Designing an antibody Fv against an HxlR family transcriptional regulator

The target was an HxlR family transcriptional regulator from Thermoactinomycetaceae.

Target sequence: MNRCICPKFEAAIEVLAKKWTGLIIRVLMEKTCRFRDIREQIPQMSERMLAERLKELESNGILVRNVYPETPVRVEYELTDKGRSIEPILDEIQHWAERHL

Starting Fv, numbered sequentially along each chain: VH: EVQLVESGGGLVQPKGSLKLSCATSGFIVSLNSFHWVRQAPGKDLEWVARIRSKRKKYATYYAASVKDRITISRDDSQSMLYLEMNSLRSEDTAMYYCVRELGLSKYYGLDFWGQGTTLTVSS VL: EIQMTQTTSSLSASLGDRVTISCRASQDIKKKLNWYQQQPDGAVKLLIYYTSNLYSGVPSRFSGSGSGTDYSLTITNLEQEDIATYFCQQYNEKSSTFGGGTKLEIK

Co-folded model of the target and the binder:
């Protein structure tokens, strides 16, 4: 009889293990950013990929997309408290990777 | 747009001192490591120093040829980088580039270079 | 310290040519190698990082390859703007070394 993987753990891995997700969170930990600000920090990431990751992170409550009705419209991305709580997890993953990879 | 602008170069006497500055803009400076790279006239590029990002606690590294004479530093609140050079020698005559390291991974390249500032040490 | 050797200091080619620039390390550098273009005015651009990754905005006619001690940069369909000096660079946590450069000229 094998032990089942918890559905919540599985959902967390599916979000956190995607390419670029950790880097986007680290950028937003430093400040609230517009789309292009994140692109400038991670120039190897395509615009399409960034848009996809931001949509996924928003739908999971990790960040919020703030729209200010200015001319032109100003859109900013900000981590939620849930999103900020991910940083210690990323730190532990990085410590493990530095020792073993 | 990402910019790095060096300043503070000039003519100095042997055994003199000089502090180079690099003004950065267009990105979140605390997320990047930075380098100084120099090039004597008609010569190869020579790596001088590295200062790591805030996350890496601003750790510093120096080329053996300049160790103990040169100090790299940064002030993220002002978006400034510095290279303080002491006990200057004729072989320190070069164009000095302030350079951004491609950040956030172990795959670093030097992706943005300033226009450089020239240091000339009189003979 | 790790020495980087670009045996060819100068290379002449015609527009449209395919050229290959070589870089050799004094020891295994485990693909931690970058390529740079320095234009005649002194401006420096990153072309390739970690042996073969094309940096954003660099034309696809540039490519890099290699492993161990032997690395190369290939430029296909050579254009006038490719007239420059090309440097390889190895790196690690503590230090970095550039190759001596290969100047590319038009015949």
């Amino acid at each position: 009889m094998n032990r089942c993987i918890c559905p919540k753990f599985e959902a967390a891995i599916e979000v956190l293990a995607k390419k670029w997700t950790g880097l986007i969170i680290r950028v937003l930990m430093e400040k609230t950013c517009r789309f292009r600000d994140i692109r400038e920090q991670i120039p190897q990431m395509s615009e399409r990929m960034l848009a996809e990751r931001l949509k996924e992170l928003e739908s999971n409550g990790i960040l919020v997309r703030n729209v200010y009705p200015e001319t032109p419209v100003r859109v900013e991305y900000e981590l939620t408290d849930k999103g900020r709580s991910i940083e210690p997890i990323l730190d532990e993953i990085q410590h493990w990777a530095e020792r073993h990879l | 747009e990402v910019q790095l602008v060096e300043s503070g170069g000039g003519l100095v006497q042997p055994k003199g001192s000089l502090k180079l500055s690099c003004a950065t803009s267009g990105f979140i400076v605390s997320l990047n490591s930075f380098h100084w790279v120099r090039q004597a006239p008609g010569k190869d590029l020579e790596w001088v120093a590295r200062i790591r990002s805030k996350r890496k606690k601003y750790a510093t590294y120096y080329a053996a040829s300049v160790k103990d004479r040169i100090t790299i530093s940064r002030d993220d609140s002002q978006s400034m980088l510095y290279l303080e050079m002491n006990s200057l020698r004729s072989e320190d005559t070069a164009m000095y580039y302030c350079v951004r390291e491609l950040g956030l991974s172990k795959y670093y390249g030097l992706d943005f270079w300033g226009q450089g500032t020239t240091l000339t040490v009189s003979s | 310290e790790i020495q980087m050797t670009q045996t060819t200091s100068s290379l002449s080619a015609s527009l449209g040519d395919r050229v290959t620039i070589s870089c050799r390390a004094s020891q295994d550098i485990k693909k931690k190698l970058n390529w740079y273009q320095q234009q005649p005015d002194g401006a420096v651009k990153l072309l390739i990082y970690y042996t073969s990754n094309l940096y954003s905005g660099v034309p696809s006619r540039f490519s890099g390859s290699g492993s161990g001690t032997d690395y190369s940069l290939t430029i296909t369909n050579l254009e006038q703007e490719d007239i420059a000096t090309y440097f390889c660079q190895q790196y690690n946590e503590k230090s970095s070394t550039f190759g001596g450069g290969t100047k590319l000229e038009i015949k």

All structures and binding outcomes described here were computed, not measured.

Trial 1 made the changes heavy L31K and heavy R55H. Heavy L31 had rested against target V27, E30 and Q41, while heavy R55 lay against the like-charged target R26 and formed a salt bridge with target D91. Predicted binding was far weaker than for the starting design, which remained the incumbent. The variant had no reliable pose. A charge in a packed position and the loss of a salt bridge were both plausible causes.

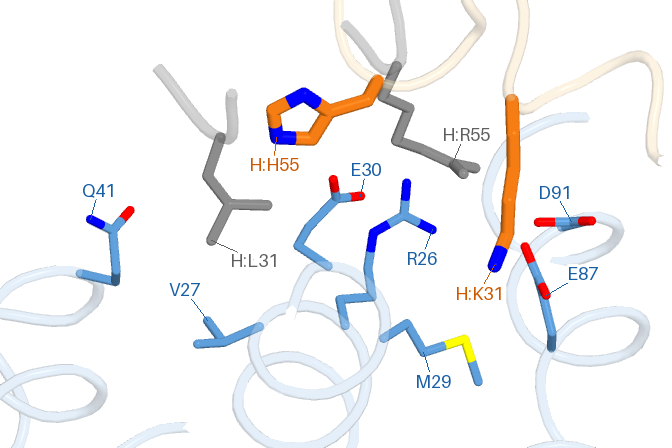
Heavy R55H and L31K near target R26, V27, E30, Q41 and D91, with old side chains in gray, new ones in orange and target residues in blue. Here and below, any dashes link polar atoms that lie close in one sampled model; only those that persist from model to model count as bonds in the text.

Trial 2 paired heavy I28S with heavy K54A. The isoleucine had packed against target E30, K31 and Q41, with a backbone hydrogen bond to Q41, and the lysine had only grazed target E30. The pair scored far below the incumbent and could not be placed with confidence. Serine probably offered too little surface to replace the isoleucine, though its effect was not isolated.

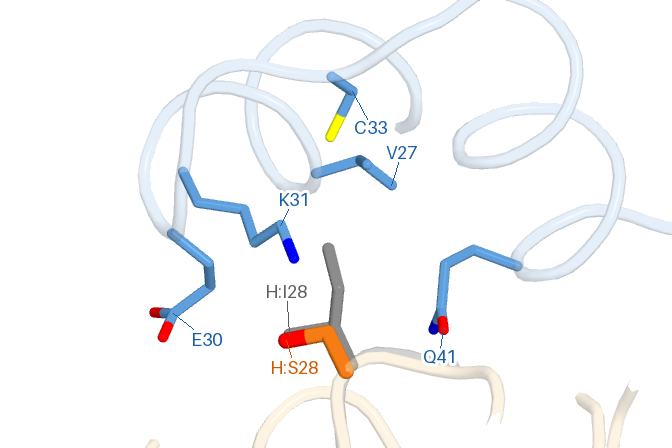
Heavy I28S, overlaid on the earlier pose, beside target E30, K31 and Q41.

Trial 3 introduced heavy G103L and light S56L. The glycine had made no consistent contact, and the serine had just reached target P43. Predicted affinity rose, and both changes were carried forward. Heavy L103 packed against target Q41 and light L56 against target P43, while heavy R100 gained a hydrogen bond to the backbone of target E40. Added nonpolar surface at underused positions probably helped, but neither leucine could be credited alone.

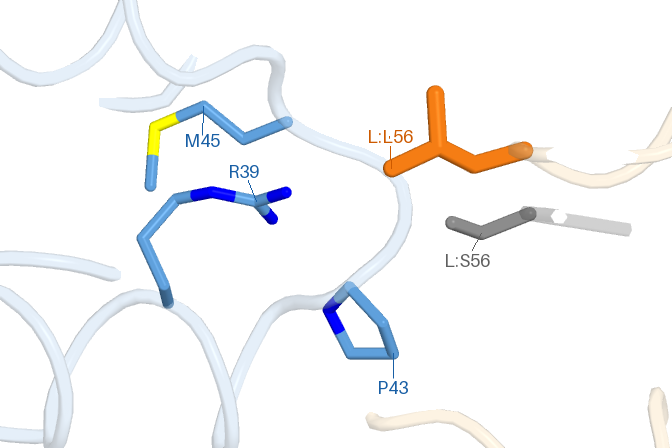
Light S56L with target R39, P43 and M45.

Trial 4 combined heavy S30R, heavy K54R and the framework change light Y49Q. Heavy S30 had hydrogen-bonded to target E30, heavy K54 had no lasting contact in the incumbent, and light Y49 had brushed target Q44. The result was a predicted gain, and this design became the incumbent. Both arginines formed salt bridges with target E30, and heavy R30 also packed against it and hydrogen-bonded to its backbone. Light Q49 made no stable contact, light Y55 shifted from target P43 to Q44, and heavy L104 lost its packing on target W20. The likeliest benefit was the pairing of long, positive side chains with the glutamate.

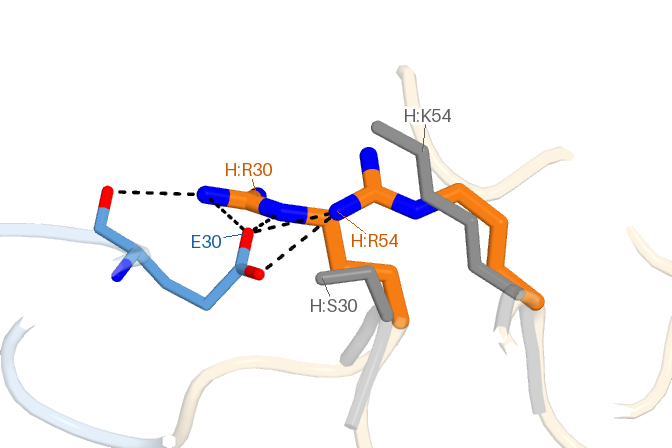
Heavy S30R and K54R with target E30.

In trial 5, heavy R54K replaced an arginine that bridged to target E30, and heavy L104K replaced a leucine in marginal contact with target L23. Predicted affinity fell steeply, and no dependable pose emerged. Lysine at heavy 54 had not held a salt bridge in earlier designs, and a charge near the nonpolar target L23 may have added a penalty.

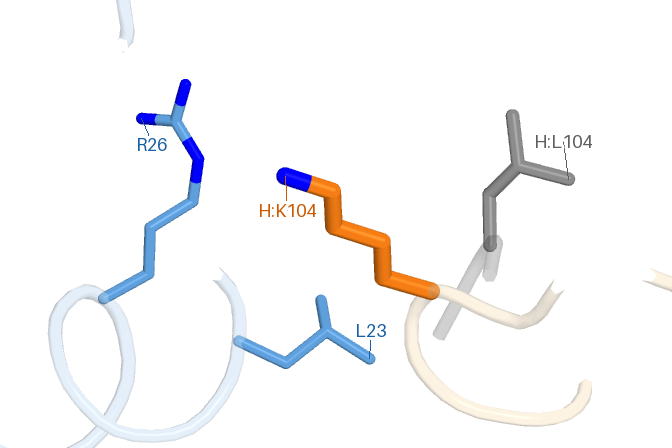
Heavy L104K, overlaid on the earlier pose, near target L23 and R26.

Trial 6 tested heavy F27M and light L56W. Heavy F27 had only skimmed target Q41, and light L56 by now lay against target S46. A large predicted loss followed. The methionine still skimmed target Q41 and the tryptophan packed against target Q44 and S46, so the contacts did not explain the result.

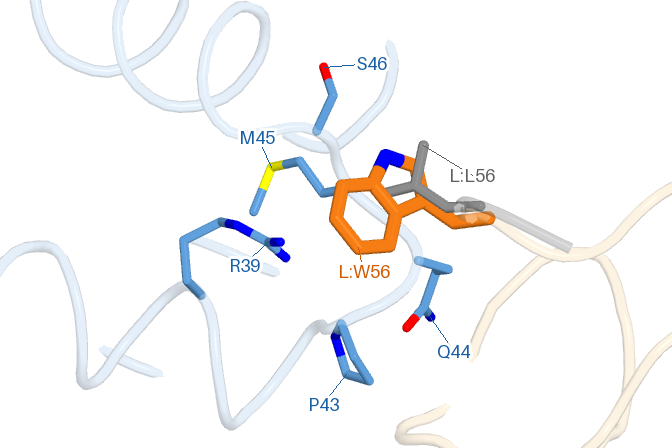
Light L56W beside target P43, Q44, M45 and S46.

Trial 7 made heavy I28Y and heavy L31S. Both old residues had pressed against target E30 and Q41, with the isoleucine also reaching target K31 and the leucine target V27. This design scored far below the incumbent, and its pose was uncertain. Tyrosine may have been too bulky for one site, or serine too small and polar for the other.

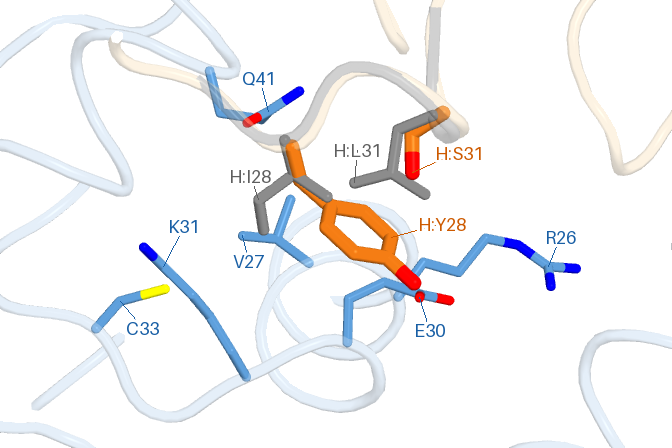
Heavy I28Y and L31S, overlaid on the earlier pose, with target V27, E30, K31 and Q41.

Trial 8 brought together heavy F27Y, R30L and R100N. Heavy F27 had lightly touched target Q41, heavy R30 had held both the side chain and backbone of target E30, and heavy R100 had hydrogen-bonded to the backbone of target E40. Predicted binding was much weaker, with no trustworthy pose. Leucine cannot form a salt bridge and asparagine lacks arginine's reach, so lost polar contacts were a likely cause.

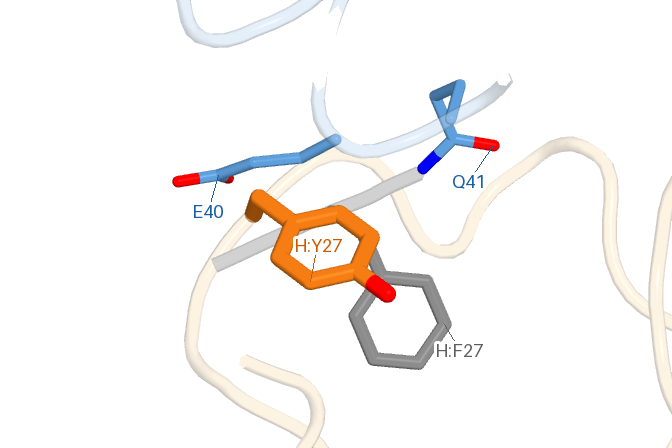
Heavy F27Y near target E40 and Q41.

Trial 9 repeated heavy F27Y, at the fringe of target Q41, alongside heavy R30S, which returned an arginine paired with target E30 to its starting residue. Predicted affinity fell sharply. The tyrosine hardly touched target Q41, and the serine made a hydrogen bond to target E30 without the charge pairing. Heavy I28 also stopped packing against target Q41, and heavy R100 lost its bond to target E40. This suggested that heavy R30 steadied the wider interface, although the tyrosine could also have disturbed it.

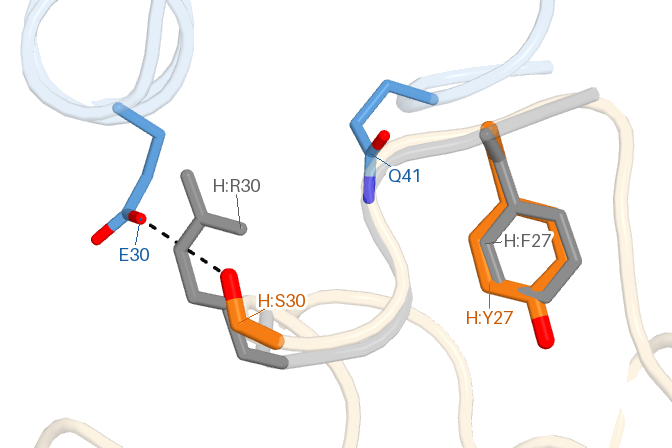
Heavy R30S and F27Y with target E30 and Q41.

Trial 10 put aromatic rings into CDR-H3 with heavy L103Y and L104F. In the incumbent, heavy L103 packed against target L23 and made a backbone hydrogen bond to target Q44, while heavy L104 grazed target L23. The variant scored far lower and had no settled pose. Rigid rings may have fitted this surface less well than the smaller leucines.

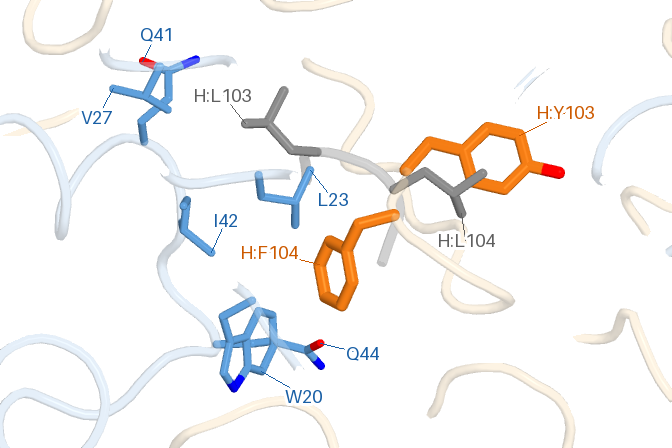
Heavy L104F and L103Y near target W20, L23, Q41 and Q44.

Trial 11 tried heavy F27H and I28W. The phenylalanine had brushed target Q41, and the isoleucine had sat against target E30, K31 and Q41. The predicted loss was large, and the complex could not be modelled reliably. Tryptophan may have crowded the isoleucine's site, or histidine may have altered the shape of CDR-H1.

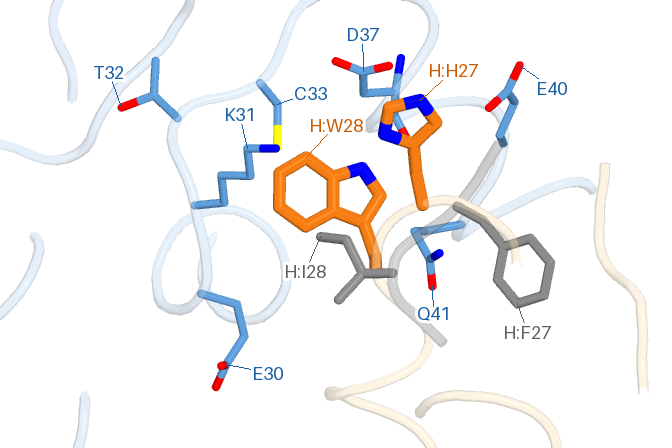
Heavy I28W and F27H near target E30, K31, E40 and Q41.

Trial 12 exchanged two leucines through heavy L31F and light L56S. The first had contacted target V27, E30 and Q41, and the second target S46. Predicted binding was far weaker, and no clear pose was found. A ring at heavy 31 may have been too inflexible, while serine probably gave up packing on the light chain side.

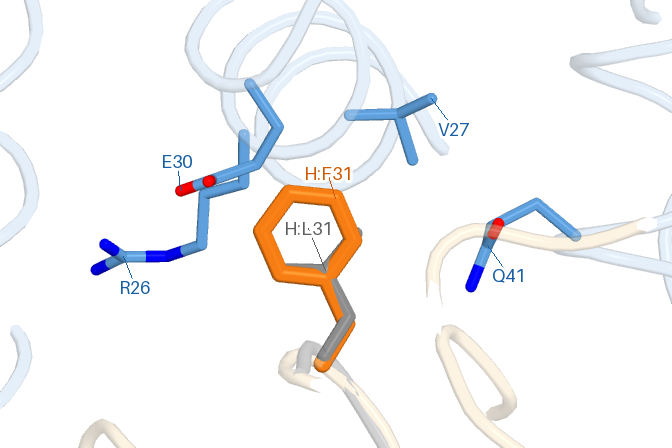
Heavy L31F, overlaid on the earlier pose, with target R26, V27, E30 and Q41.

Trial 13 made heavy R30Y and R55D. Heavy R30 had paired with target E30, and heavy R55, though close to target R26, had formed salt bridges with target E87 and D91. The design scored far below the incumbent and lacked a reliable pose. Both changes removed positive charge facing acidic residues, and the aspartate was probably repelled by them.

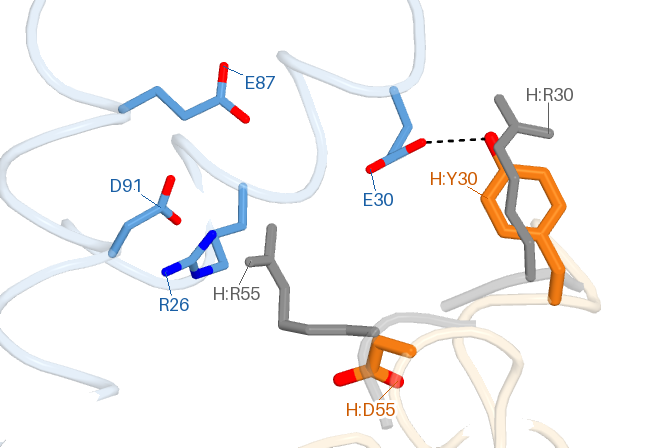
Heavy R30Y and R55D with target R26, E30, E87 and D91.

Trial 14 combined heavy I28L, at the residue packed against target E30, K31 and Q41, with heavy R30F, at the arginine bonded to target E30. Predicted affinity fell a long way, leaving the pose unresolved. Losing the salt bridge could have been enough, so it remained unclear whether leucine could stand in for isoleucine.

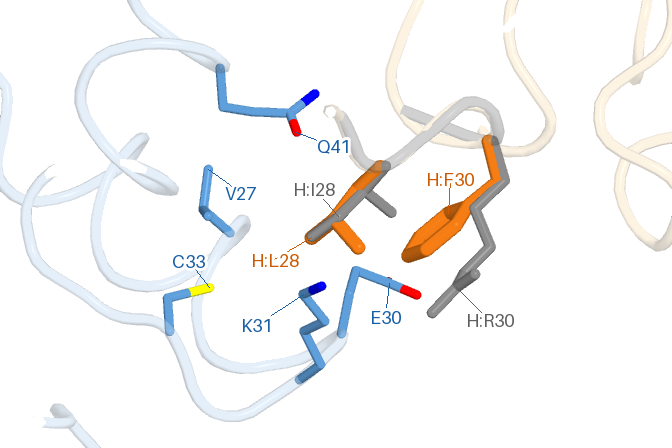
Heavy I28L and R30F, overlaid on the earlier pose, beside target E30, K31 and Q41.

Trial 15 tested heavy F27W and R54Q. The phenylalanine had made glancing contact with target Q41, and the arginine a salt bridge with target E30. The outcome was a large predicted loss. Tryptophan did pack against target Q41, and heavy L102 gained packing on target Q44, but the glutamine found no steady partner and heavy R30 lost its hydrogen bond to the backbone of target E30. The extra packing apparently could not offset the looser hold on that glutamate.

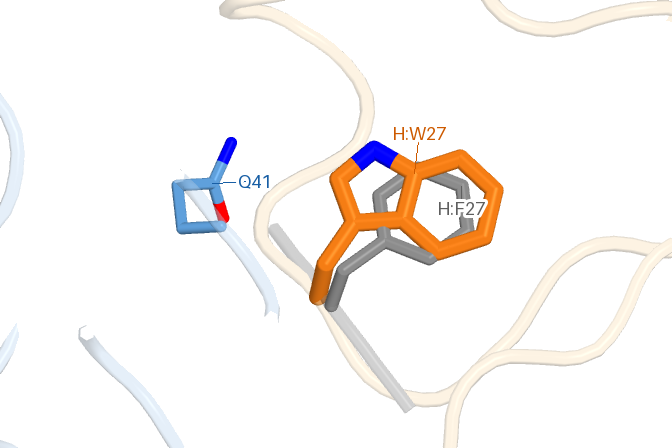
Heavy F27W with target Q41.

Trial 16 introduced heavy R55E and L103Q. The arginine had bridged to target E87 and D91, and the leucine had lain against target L23 with a backbone hydrogen bond to target Q44. Predicted binding was much weaker, and the Fv could not be positioned with confidence. Charge reversal beside the acidic pair was a likely cause, possibly compounded by a polar group next to target L23.

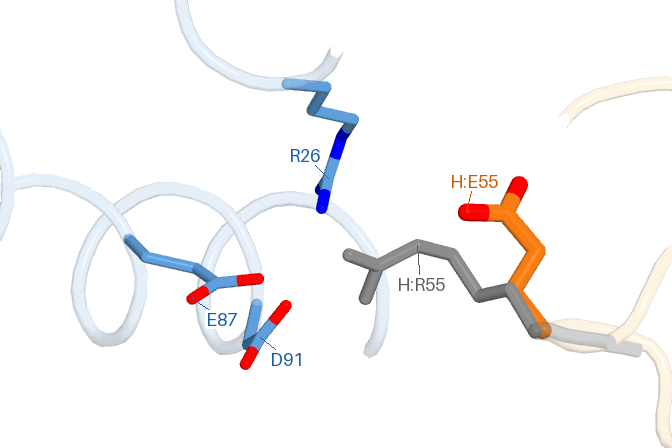
Heavy R55E, overlaid on the earlier pose, near target R26, E87 and D91.

Trial 17 paired heavy L31M with light S95T. The leucine had packed against target V27, E30 and Q41, and the serine had no regular contact with the target. The variant scored above the incumbent and replaced it. Heavy M31 kept the leucine's contacts and also reached target R26, while light T95 still made no steady contact. Methionine's longer, flexible side chain was the more likely source of the gain, though it was not tested alone.

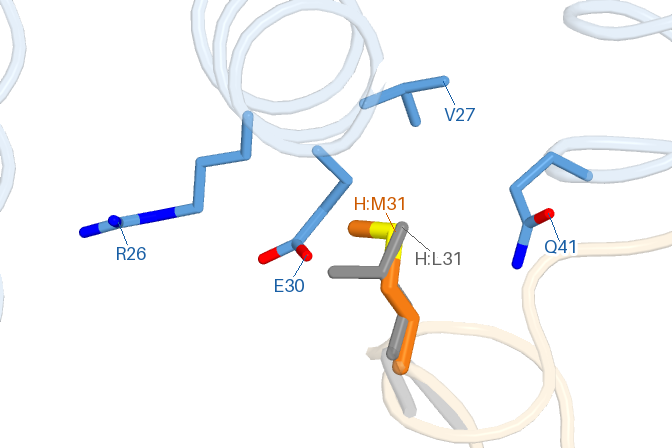
Heavy L31M with target R26, V27, E30 and Q41.

Trial 18 made heavy I28D, heavy R30S and light L56S. Heavy I28 had rested on target E30, K31 and Q41, heavy R30 had bridged to target E30, and light L56 had touched target S46. Predicted affinity fell far below the incumbent's, and there was no reliable pose. Adding a negative charge near target E30 while removing a positive one was probably unfavorable, as was giving up nonpolar packing.

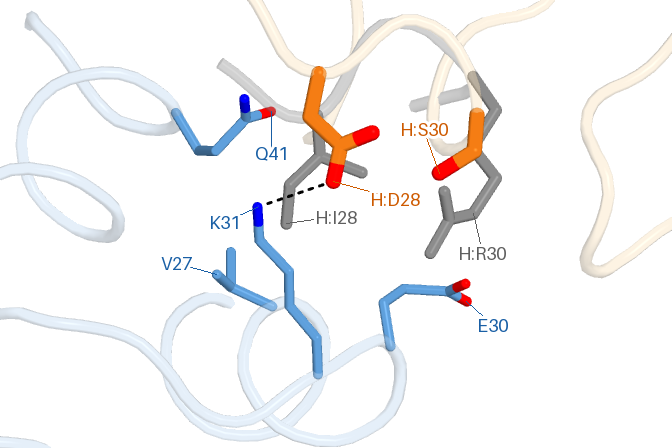
Heavy I28D and R30S near target V27, E30, K31 and Q41.

The best design came from trial 17, and its predicted binding was far stronger than at the start, with a confidently modelled interface. It carried heavy S30R, L31M, K54R and G103L, and light Y49Q, S56L and S95T.

Final Fv: VH: EVQLVESGGGLVQPKGSLKLSCATSGFIVRMNSFHWVRQAPGKDLEWVARIRSRRKKYATYYAASVKDRITISRDDSQSMLYLEMNSLRSEDTAMYYCVRELLLSKYYGLDFWGQGTTLTVSS VL: EIQMTQTTSSLSASLGDRVTISCRASQDIKKKLNWYQQQPDGAVKLLIQYTSNLYLGVPSRFSGSGSGTDYSLTITNLEQEDIATYFCQQYNEKTSTFGGGTKLEIK

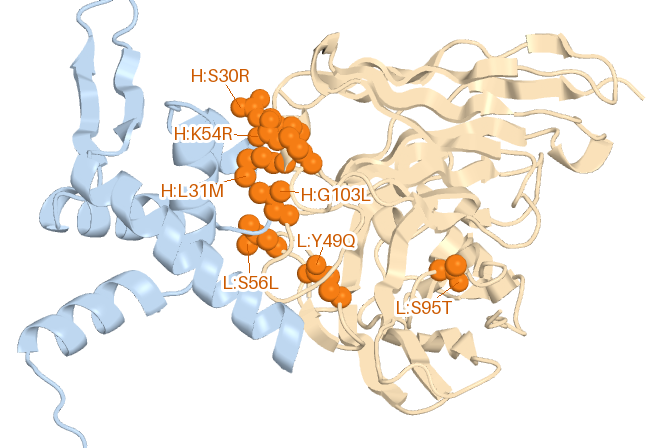
The whole final complex, with the target in pale blue, the binder in pale orange and side chains that differ from the start as orange spheres.

The predictions favored positive side chains facing this target's acidic residues: arginines at heavy 30 and 54 for target E30, and at heavy 55 for target E87 and D91. Heavy K56 paired with target E98 and heavy N32 hydrogen-bonded to target Q41, though neither was varied, and heavy R100 reached the backbone of target E40. For packing, the predictions favored medium-sized nonpolar residues: isoleucine at heavy 28 against target E30, K31 and Q41, methionine at heavy 31 extending over target R26 and V27, leucines at heavy 102 and 103 along target L23, Q41, P43 and Q44, and leucine at light 56 against target S46.

They disfavored designs that removed or reversed the arginines' charges, put polar, charged or aromatic residues at heavy 28, 31 or 103 or light 56, or replaced heavy F27 or L104, despite the slight contact those two made. Every trial combined changes, so these preferences for individual positions remained inferences.